The starting design is a nanobody (VHH) against the bacterial UPF0235 protein ENN66_02100, lying across the target's strands and their neighboring loops. None of these binders has been made or assayed, so structures and outcomes alike are computed.

Target: MSRLWFQENKDGVVFRVHVQPRSSRNRLLGRHGEALKISLTAPPVEGAANRLCREFVAELLGLSKSQVEVVAGLKSRLKTIQVETLSGAELLRRCEIAESLNGCTLMAEAPRRPKAGGNDN

Starting nanobody, numbered sequentially rather than by an antibody scheme: QVQLAETGGGLVQPGGARTLSCAASESVSSAYLMGWYRQAPGKPRELVAEILDDGSTYYGDSLKGRFTISRDNAANTVNLQMNNLAPEDTALYYCNAYYDRGDELYEYWGQGTQVTVSS

The two are predicted to dock like this:
């Protein structure tokens, strides 16, 4: 099972978000690998998707928009997100609360198990 | 199945330089993300550097700007240039990669290459 990846740094914590664009609404969809998976209504153009990603992640985690920045993956569906002045433990708690409120608990444990990496033979 | 193989490890003197290479069995240009991690004995594994499909990069802040990640499409590798190495950089260095298979984002890891900086 994949768990949410994060890494603390001098400014707070970074983690990853996988974005499904052109959706009917902004939603938390659960986990995708070690990333949070969200859908966004924005088309897949850089500025619109990144602005909406920052705003929606802030909303999901109960943070101000100024605390959240897309620091890598500006043209990618997989984005690295910096959250200012937050610990990894606090990030995990806020993600768990958001997933609970959005009914994602079972979806966080995907039932299909790809045979990832040859090292597991 | 994607296979990743790290090379370039070994013993190096303090202040020295070294380039690690991660060869992949699939195109590195089609990976969503490739990254380098390291783990020293008794410490948690940490992200050293990542490069995403859009060419953007992110570096762990403990590196003090001494490391550079790059993608070499001709060689089909992702490389980590390490400069001004210190004993604190001694670790097992791992390459990883994420590939999007349409329905899932699949993560792959190499076996690691040891870098040892003599003190």
């Amino acid at each position: 099972m994949s768990r949410l990846w994060f890494q603390e740094n001098k400014d707070g914590v970074v983690f990853r978000v996988h974005v499904q664009p052109r959706s009917s609404r902004n939603r938390l969809l659960g986990r995708h690998g070690e990333a949070l998976k969200i859908s966004l209504t924005a088309p897949p153009v850089e500025g619109a998707a990144n602005r909406l990603c920052r705003e929606f992640v802030a909303e999901l985690l109960g943070l101000s928009k100024s605390q959240v920045e897309v620091v890598a993956g500006l043209k990618s569906r997989l984005k690295t997100i910096q959250v200012e002045t937050l610990s990894g433990a606090e990030l995990l708690r806020r993600c768990e609360i958001a997933e609970s409120l959005n009914g994602c608990t079972l979806m966080a444990e995907a039932p299909r198990r790809p045979k990832a990496g040859g090292n597991d033979n | 199945q994607v296979q990743l193989a790290e090379t370039g490890g070994g013993l190096v003197q303090p202040g020295g330089a070294r380039t690690l290479s991660c060869a992949a069995s699939e195109s590195v240009s089609s990976a969503y993300l490739m990254g380098w991690y390291r783990q020293a004995p008794g410490k948690p594994r940490e992200l050293v550097a990542e490069i995403l499909d859009d060419g953007s990069t992110y570096y762990g802040d403990s590196l003090k700007g001494r490391f550079t990640i790059s993608r070499d499409n001709a060689a089909n590798t992702v490389n980590l240039q390490m400069n001004n190495l210190a004993p604190e950089d001694t670790a097992l260095y791992y390459c990883n990669a994420y590939y999007d298979r349409g329905d899932e984002l699949y993560e792959y890891w190499g076996q690691g290459t040891q870098v040892t900086v003599s003190s």

In CDR2, binder E50 forms a salt bridge with target R16, while D53, D54 and S56 hydrogen-bond to the target's G73–S76 loop. CDR1 rests on target L78, CDR3 reaches target H18, H32 and R77, and the framework meets target W5 through K10. All mutations are in the binder, each made on the current lead.

Binding under E104Y is predicted to be preserved. The CDR3 glutamate only grazes target H32, and tyrosine brushes H32, G33 and E109 just as lightly. Neither seems to contribute much, and the starting design remains the lead.

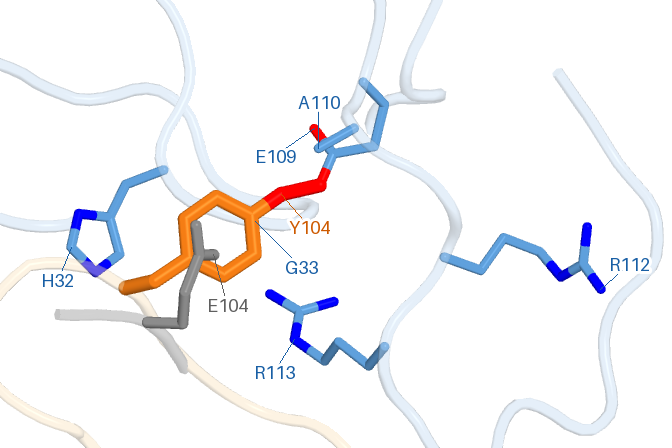
E104Y near target H32, G33 and E109, with the old side chain gray, the new one orange and target residues blue. In every panel, a dashed line is a polar contact in that particular model; only those that persist from model to model count as bonds in the text.

Introducing Y32R + D53H is expected to lower binding sharply. Binder Y32 lies against target H18, R77 and L78, and D53 hydrogen-bonds to target S76. The mutant has no reliable pose. Arginine may be repelled by R77, but the two effects cannot be separated.

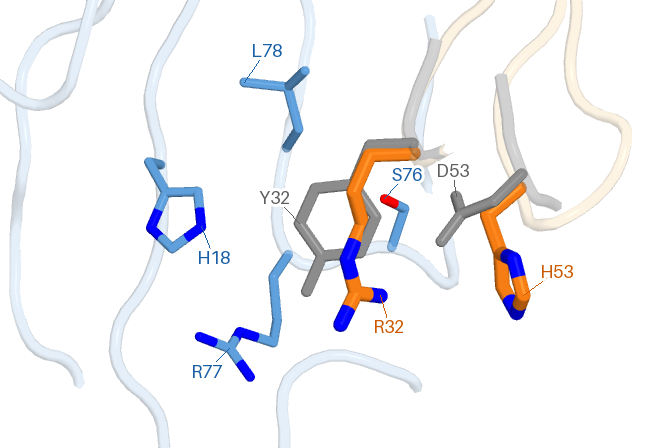
Y32R + D53H with target H18, S76, R77 and L78.

With D100E + L105M, modelled association is favored over the current lead. In CDR3, residue 100 gives up a salt bridge with target R77 for light contact with H18 and H32. Methionine keeps leucine's packing against those histidines but loses target L78 and a backbone hydrogen bond to H32. These contacts do not explain the gain. Both mutations carry forward.

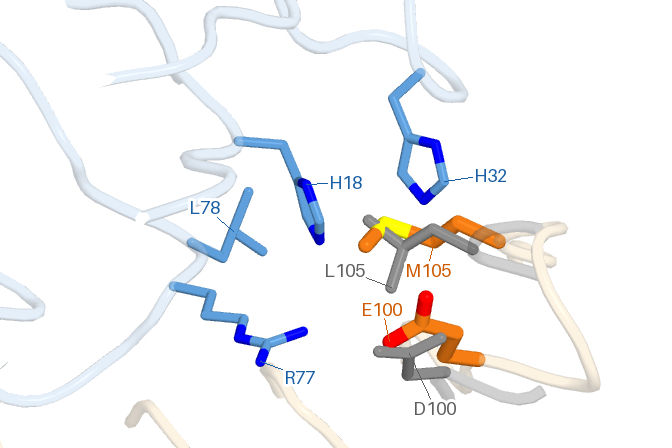
D100E + L105M with target H18, H32, R77 and L78.

Predicted binding under D54E is severely impaired. The aspartate nestles against target G73, K75 and S76 and hydrogen-bonds to the backbone of L74 and K75. Glutamate keeps the charge yet yields no dependable pose, suggesting that one extra methylene carries the carboxylate past its partners.

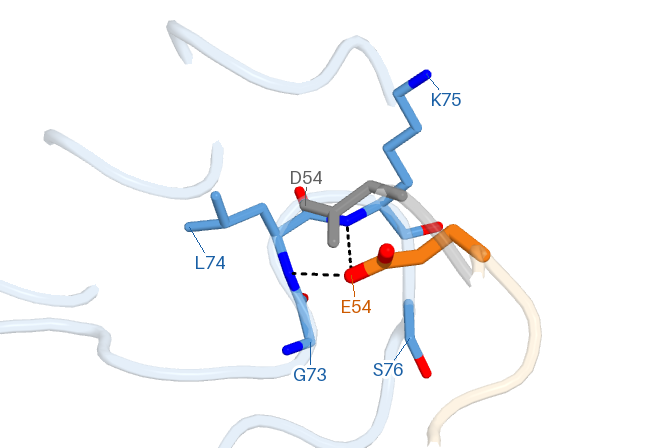
D54E at the target's G73–S76 loop.

Introducing Y58K + M105W should, by the prediction, greatly weaken binding. Binder Y58, in CDR2, covers target V14 and V71 and hydrogen-bonds to N9, while M105 sits against the target histidines. No convincing complex emerges. Lysine puts a charge on a nonpolar patch and tryptophan may be too bulky; either could be responsible.

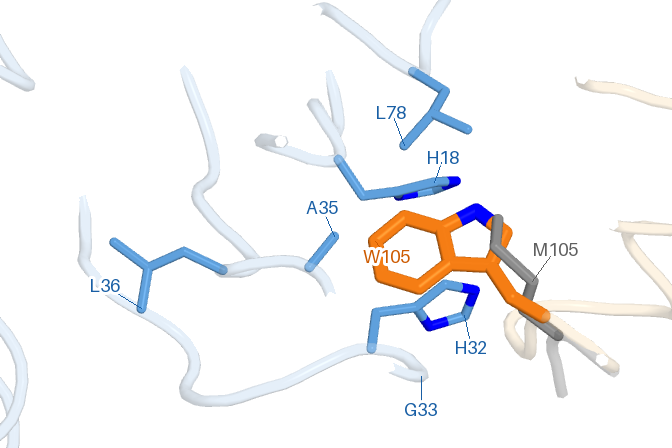
M105W laid onto the earlier pose, near target H18, H32, G33 and L78.

For L33R + E50F, computed association is strongly disfavored. Binder L33, in CDR1, leans on target R16 and L78, and E50 bonds to R16 and T80. The pose becomes uncertain, plausibly because the pair removes R16's counter-charge and sets another arginine beside it.

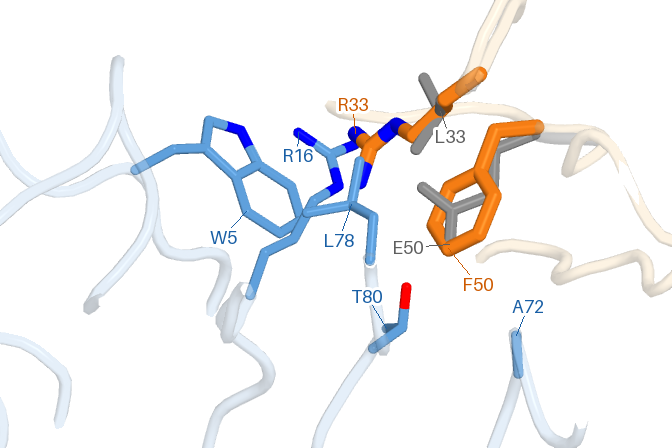
L33R + E50F laid onto the earlier pose, around target R16, L78 and T80.

Binding under D54A + S56Q is predicted to suffer badly, and the mutant cannot be placed with confidence. Alanine has no side-chain group to bond with the backbone of target L74 and K75, and glutamine may overreach serine's partner, the backbone of G73. Both changes probably loosen the grip on that loop.

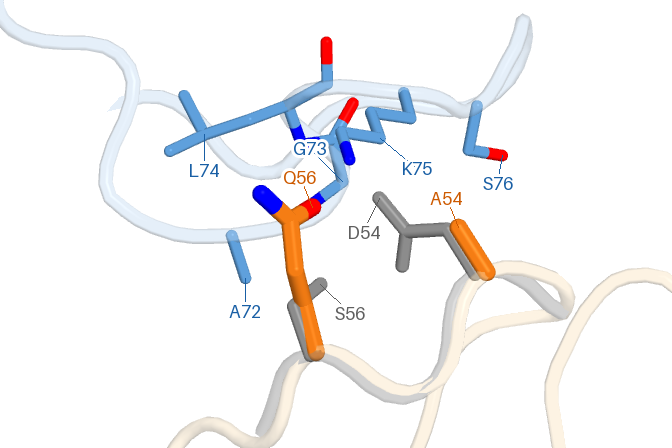
D54A + S56Q laid onto the earlier pose, beside target A72–S76.

Introducing Y98E + M105E is expected to reduce binding steeply. Binder Y98, in CDR3, hydrogen-bonds to target E34, and M105 contacts target H18 and H32. No trustworthy pose remains, perhaps because two new carboxylates approach the acidic E34.

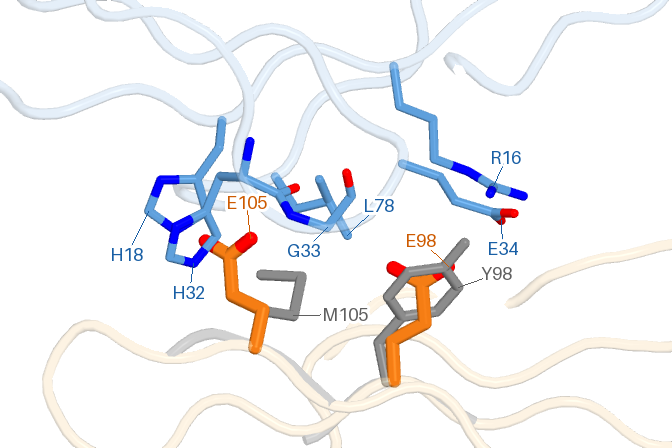
Y98E + M105E laid onto the earlier pose, near target H18, H32 and E34.

For Y32I, predicted association is strongly favored over the current lead. In that lead, binder Y32 rests only on target L78, and isoleucine keeps this contact. Elsewhere, binder E100 gains packing and a hydrogen bond with target H18, M105 leaves H18, and S56 settles against target A72. A smaller hydrophobe may suffice for L78 while letting CDR3 seat better. Y32I joins the lead.

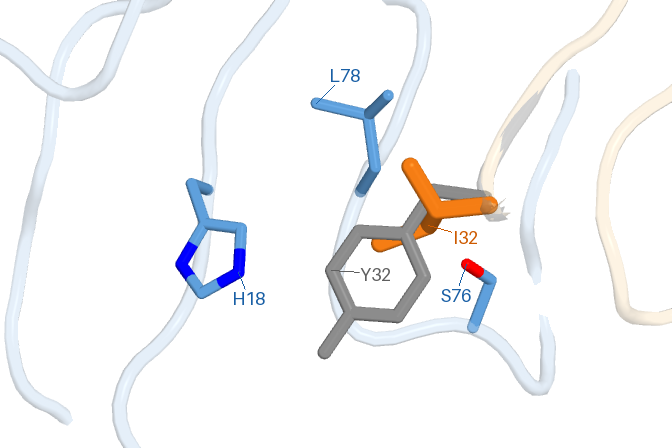
Y32I with target H18, S76 and L78, the old binder laid onto the new pose.

Modelled binding under R101E is essentially unchanged. Neither side chain at this CDR3 position holds a lasting contact, which probably explains why charge reversal is tolerated. Binder D103 and E104 gain contacts with target K37 and H32, respectively, without evident benefit, so R101 stays.

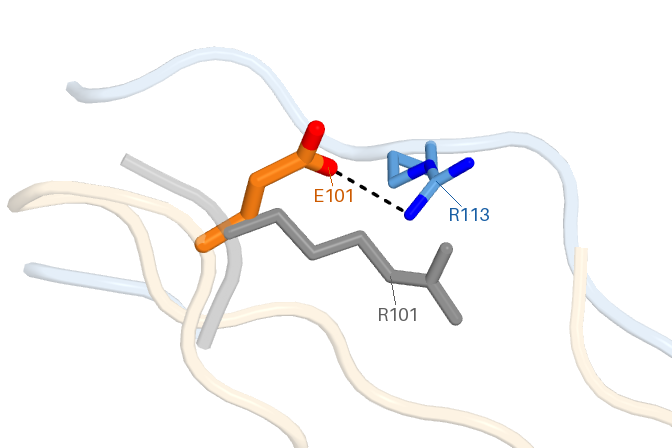
R101E shown with target R113.

Introducing D54P + Y58M is predicted to cut binding drastically, and it leaves no credible pose. Proline cannot reproduce aspartate's bonds to the target's L74–S76 backbone, and methionine lacks the hydroxyl to reach target N9. Either loss might be enough.

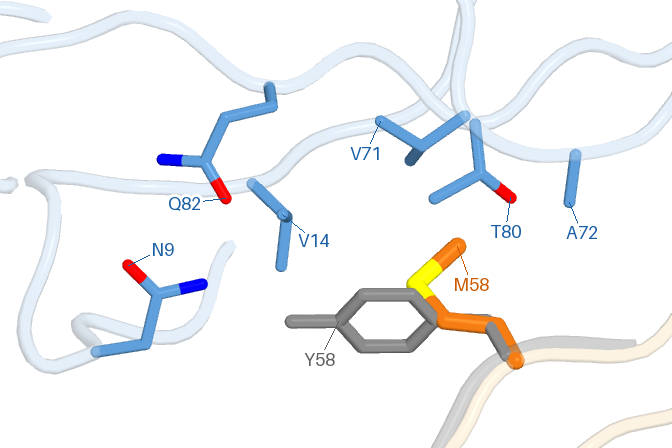
Y58M laid onto the earlier pose, near target N9, V14 and V71.

With I32V + M105Q, computed association is disfavored relative to the current lead. Valine still meets target L78 and glutamine still meets target H32, but binder E100 no longer packs against target H18. Reduced nonpolar surface at either position could account for the decline.

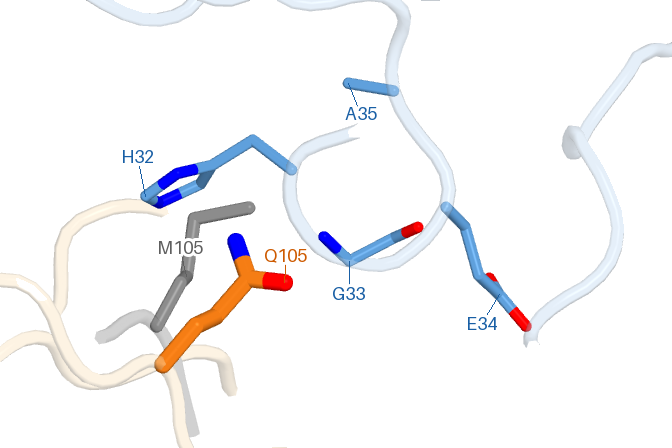
M105Q beside target H32, G33 and E34.

Predicted binding under Y98E alone is greatly impaired. A hydrogen-bond donor to target E34 becomes a like charge, and no reliable pose is found. Repulsion is the likely cause, and this mutation could by itself explain the earlier result for Y98E + M105E.

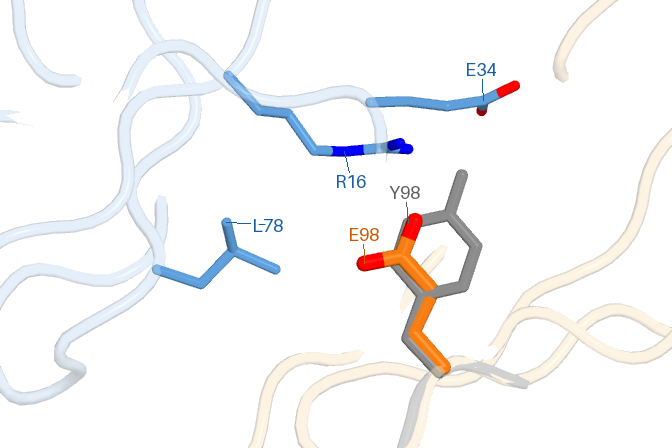
Y98E laid onto the earlier pose, with target R16, E34 and L78.

Introducing L33I is expected to lower binding. Both isomers lie against target R16 and L78, so the contacts offer no explanation. Branching nearer the backbone may simply fit less well.

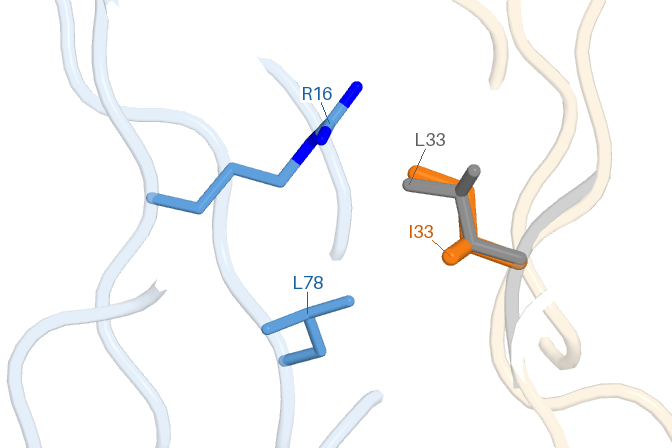
L33I against target R16 and L78.

For Y98H + E107V, modelled association is favored over the current lead. Histidine gives up the hydrogen bond to target E34 and only skims R16 and E34. Valine removes a CDR3 negative charge close to E34, and binder Y106 gains packing with target K115. Relief of repulsion is a plausible reason, although neither mutation is tried alone. Both are kept.

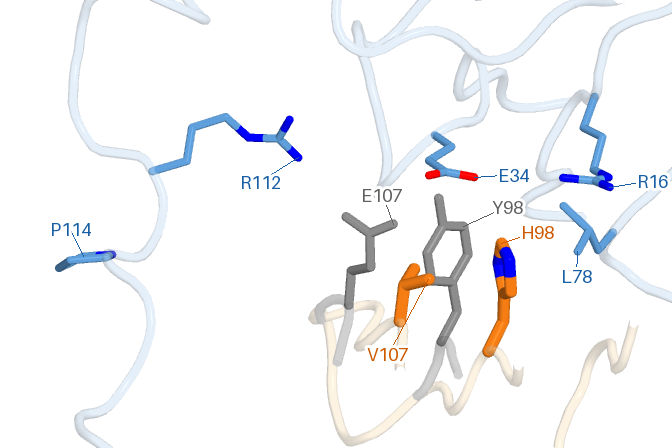
Y98H + E107V with target R16, E34, R112 and P114.

Binding under L52F is computed to hold steady. In CDR2, leucine touches only target L78, whereas phenylalanine also spreads over A72, G73, S76, K79 and T80. Meanwhile binder D54 loses packing with target S76, and Y106 with K115. The gains and losses may cancel, and L52 stays.

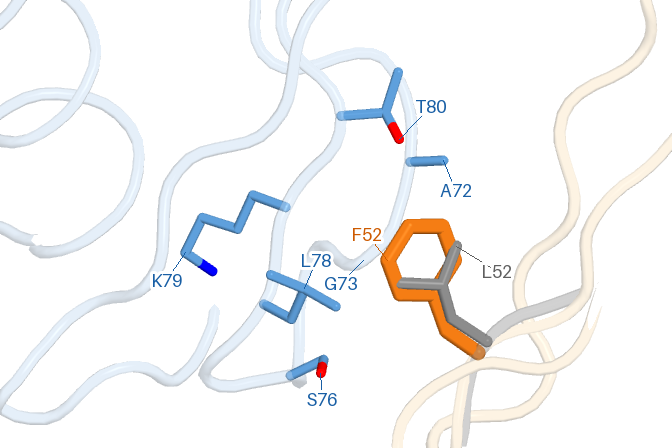
L52F among target A72, G73, S76, L78, K79 and T80.

Introducing Y58I is predicted to weaken binding substantially. Isoleucine keeps target V71 and picks up A72 and T80, but loses V14 and the hydrogen bond to N9. New contacts elsewhere, including a salt bridge from binder E104 to target R113, do not compensate. Tyrosine's reach and hydroxyl appear to matter, consistent with the earlier pairs containing Y58K and Y58M.

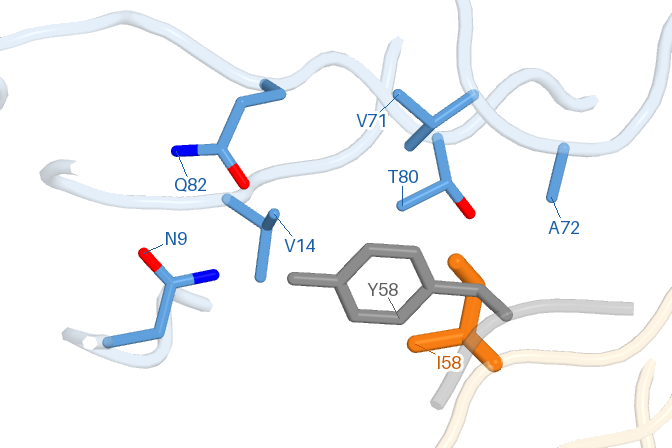
Y58I near target N9, V14, V71, A72 and T80.

The best design overall carries Y32I + Y98H + D100E + L105M + E107V. Its interface is modelled with confidence, and its predicted binding far exceeds that of the start.

Final nanobody: QVQLAETGGGLVQPGGARTLSCAASESVSSAILMGWYRQAPGKPRELVAEILDDGSTYYGDSLKGRFTISRDNAANTVNLQMNNLAPEDTALYYCNAHYERGDEMYVYWGQGTQVTVSS

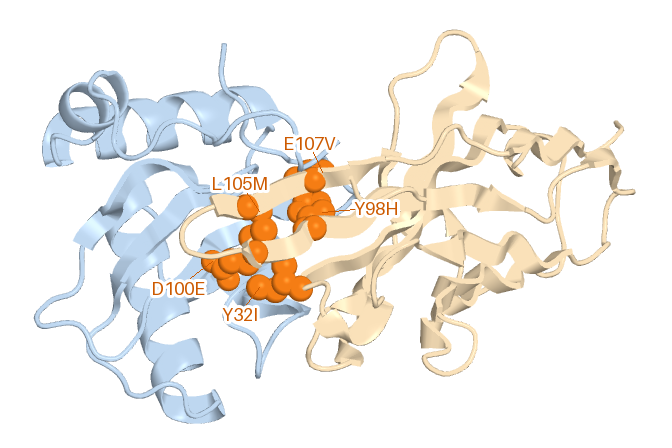
The final complex, with the target pale blue, the binder pale orange and side chains that differ from the start as orange spheres.

Against this target, the predictions favor preserving the CDR2 anchors: a short carboxylate at binder 54 for the target's L74–S76 backbone, and tyrosine at 58 to span target N9, V14 and V71. Binder E50, paired with target R16, and D53 and S56, bonded to the target loop, also look worth keeping, though they were changed only in pairs. The framework contacts from binder Y37, L47 and D61 persist but were never varied.

Over target L78, the models prefer medium-sized aliphatic side chains, isoleucine at binder 32 and leucine at 33. In CDR3 they favor E100 with M105 against target H18 and H32, and the uncharged pair H98 and V107 near target E34. Binder positions 52, 101 and 104 tolerate the substitutions tried, without predicted gain. The changes to avoid are negative charge facing target E34, a longer side chain at binder 54, loss of the tyrosine at 58 and, less certainly, positive charge beside target R16 or R77.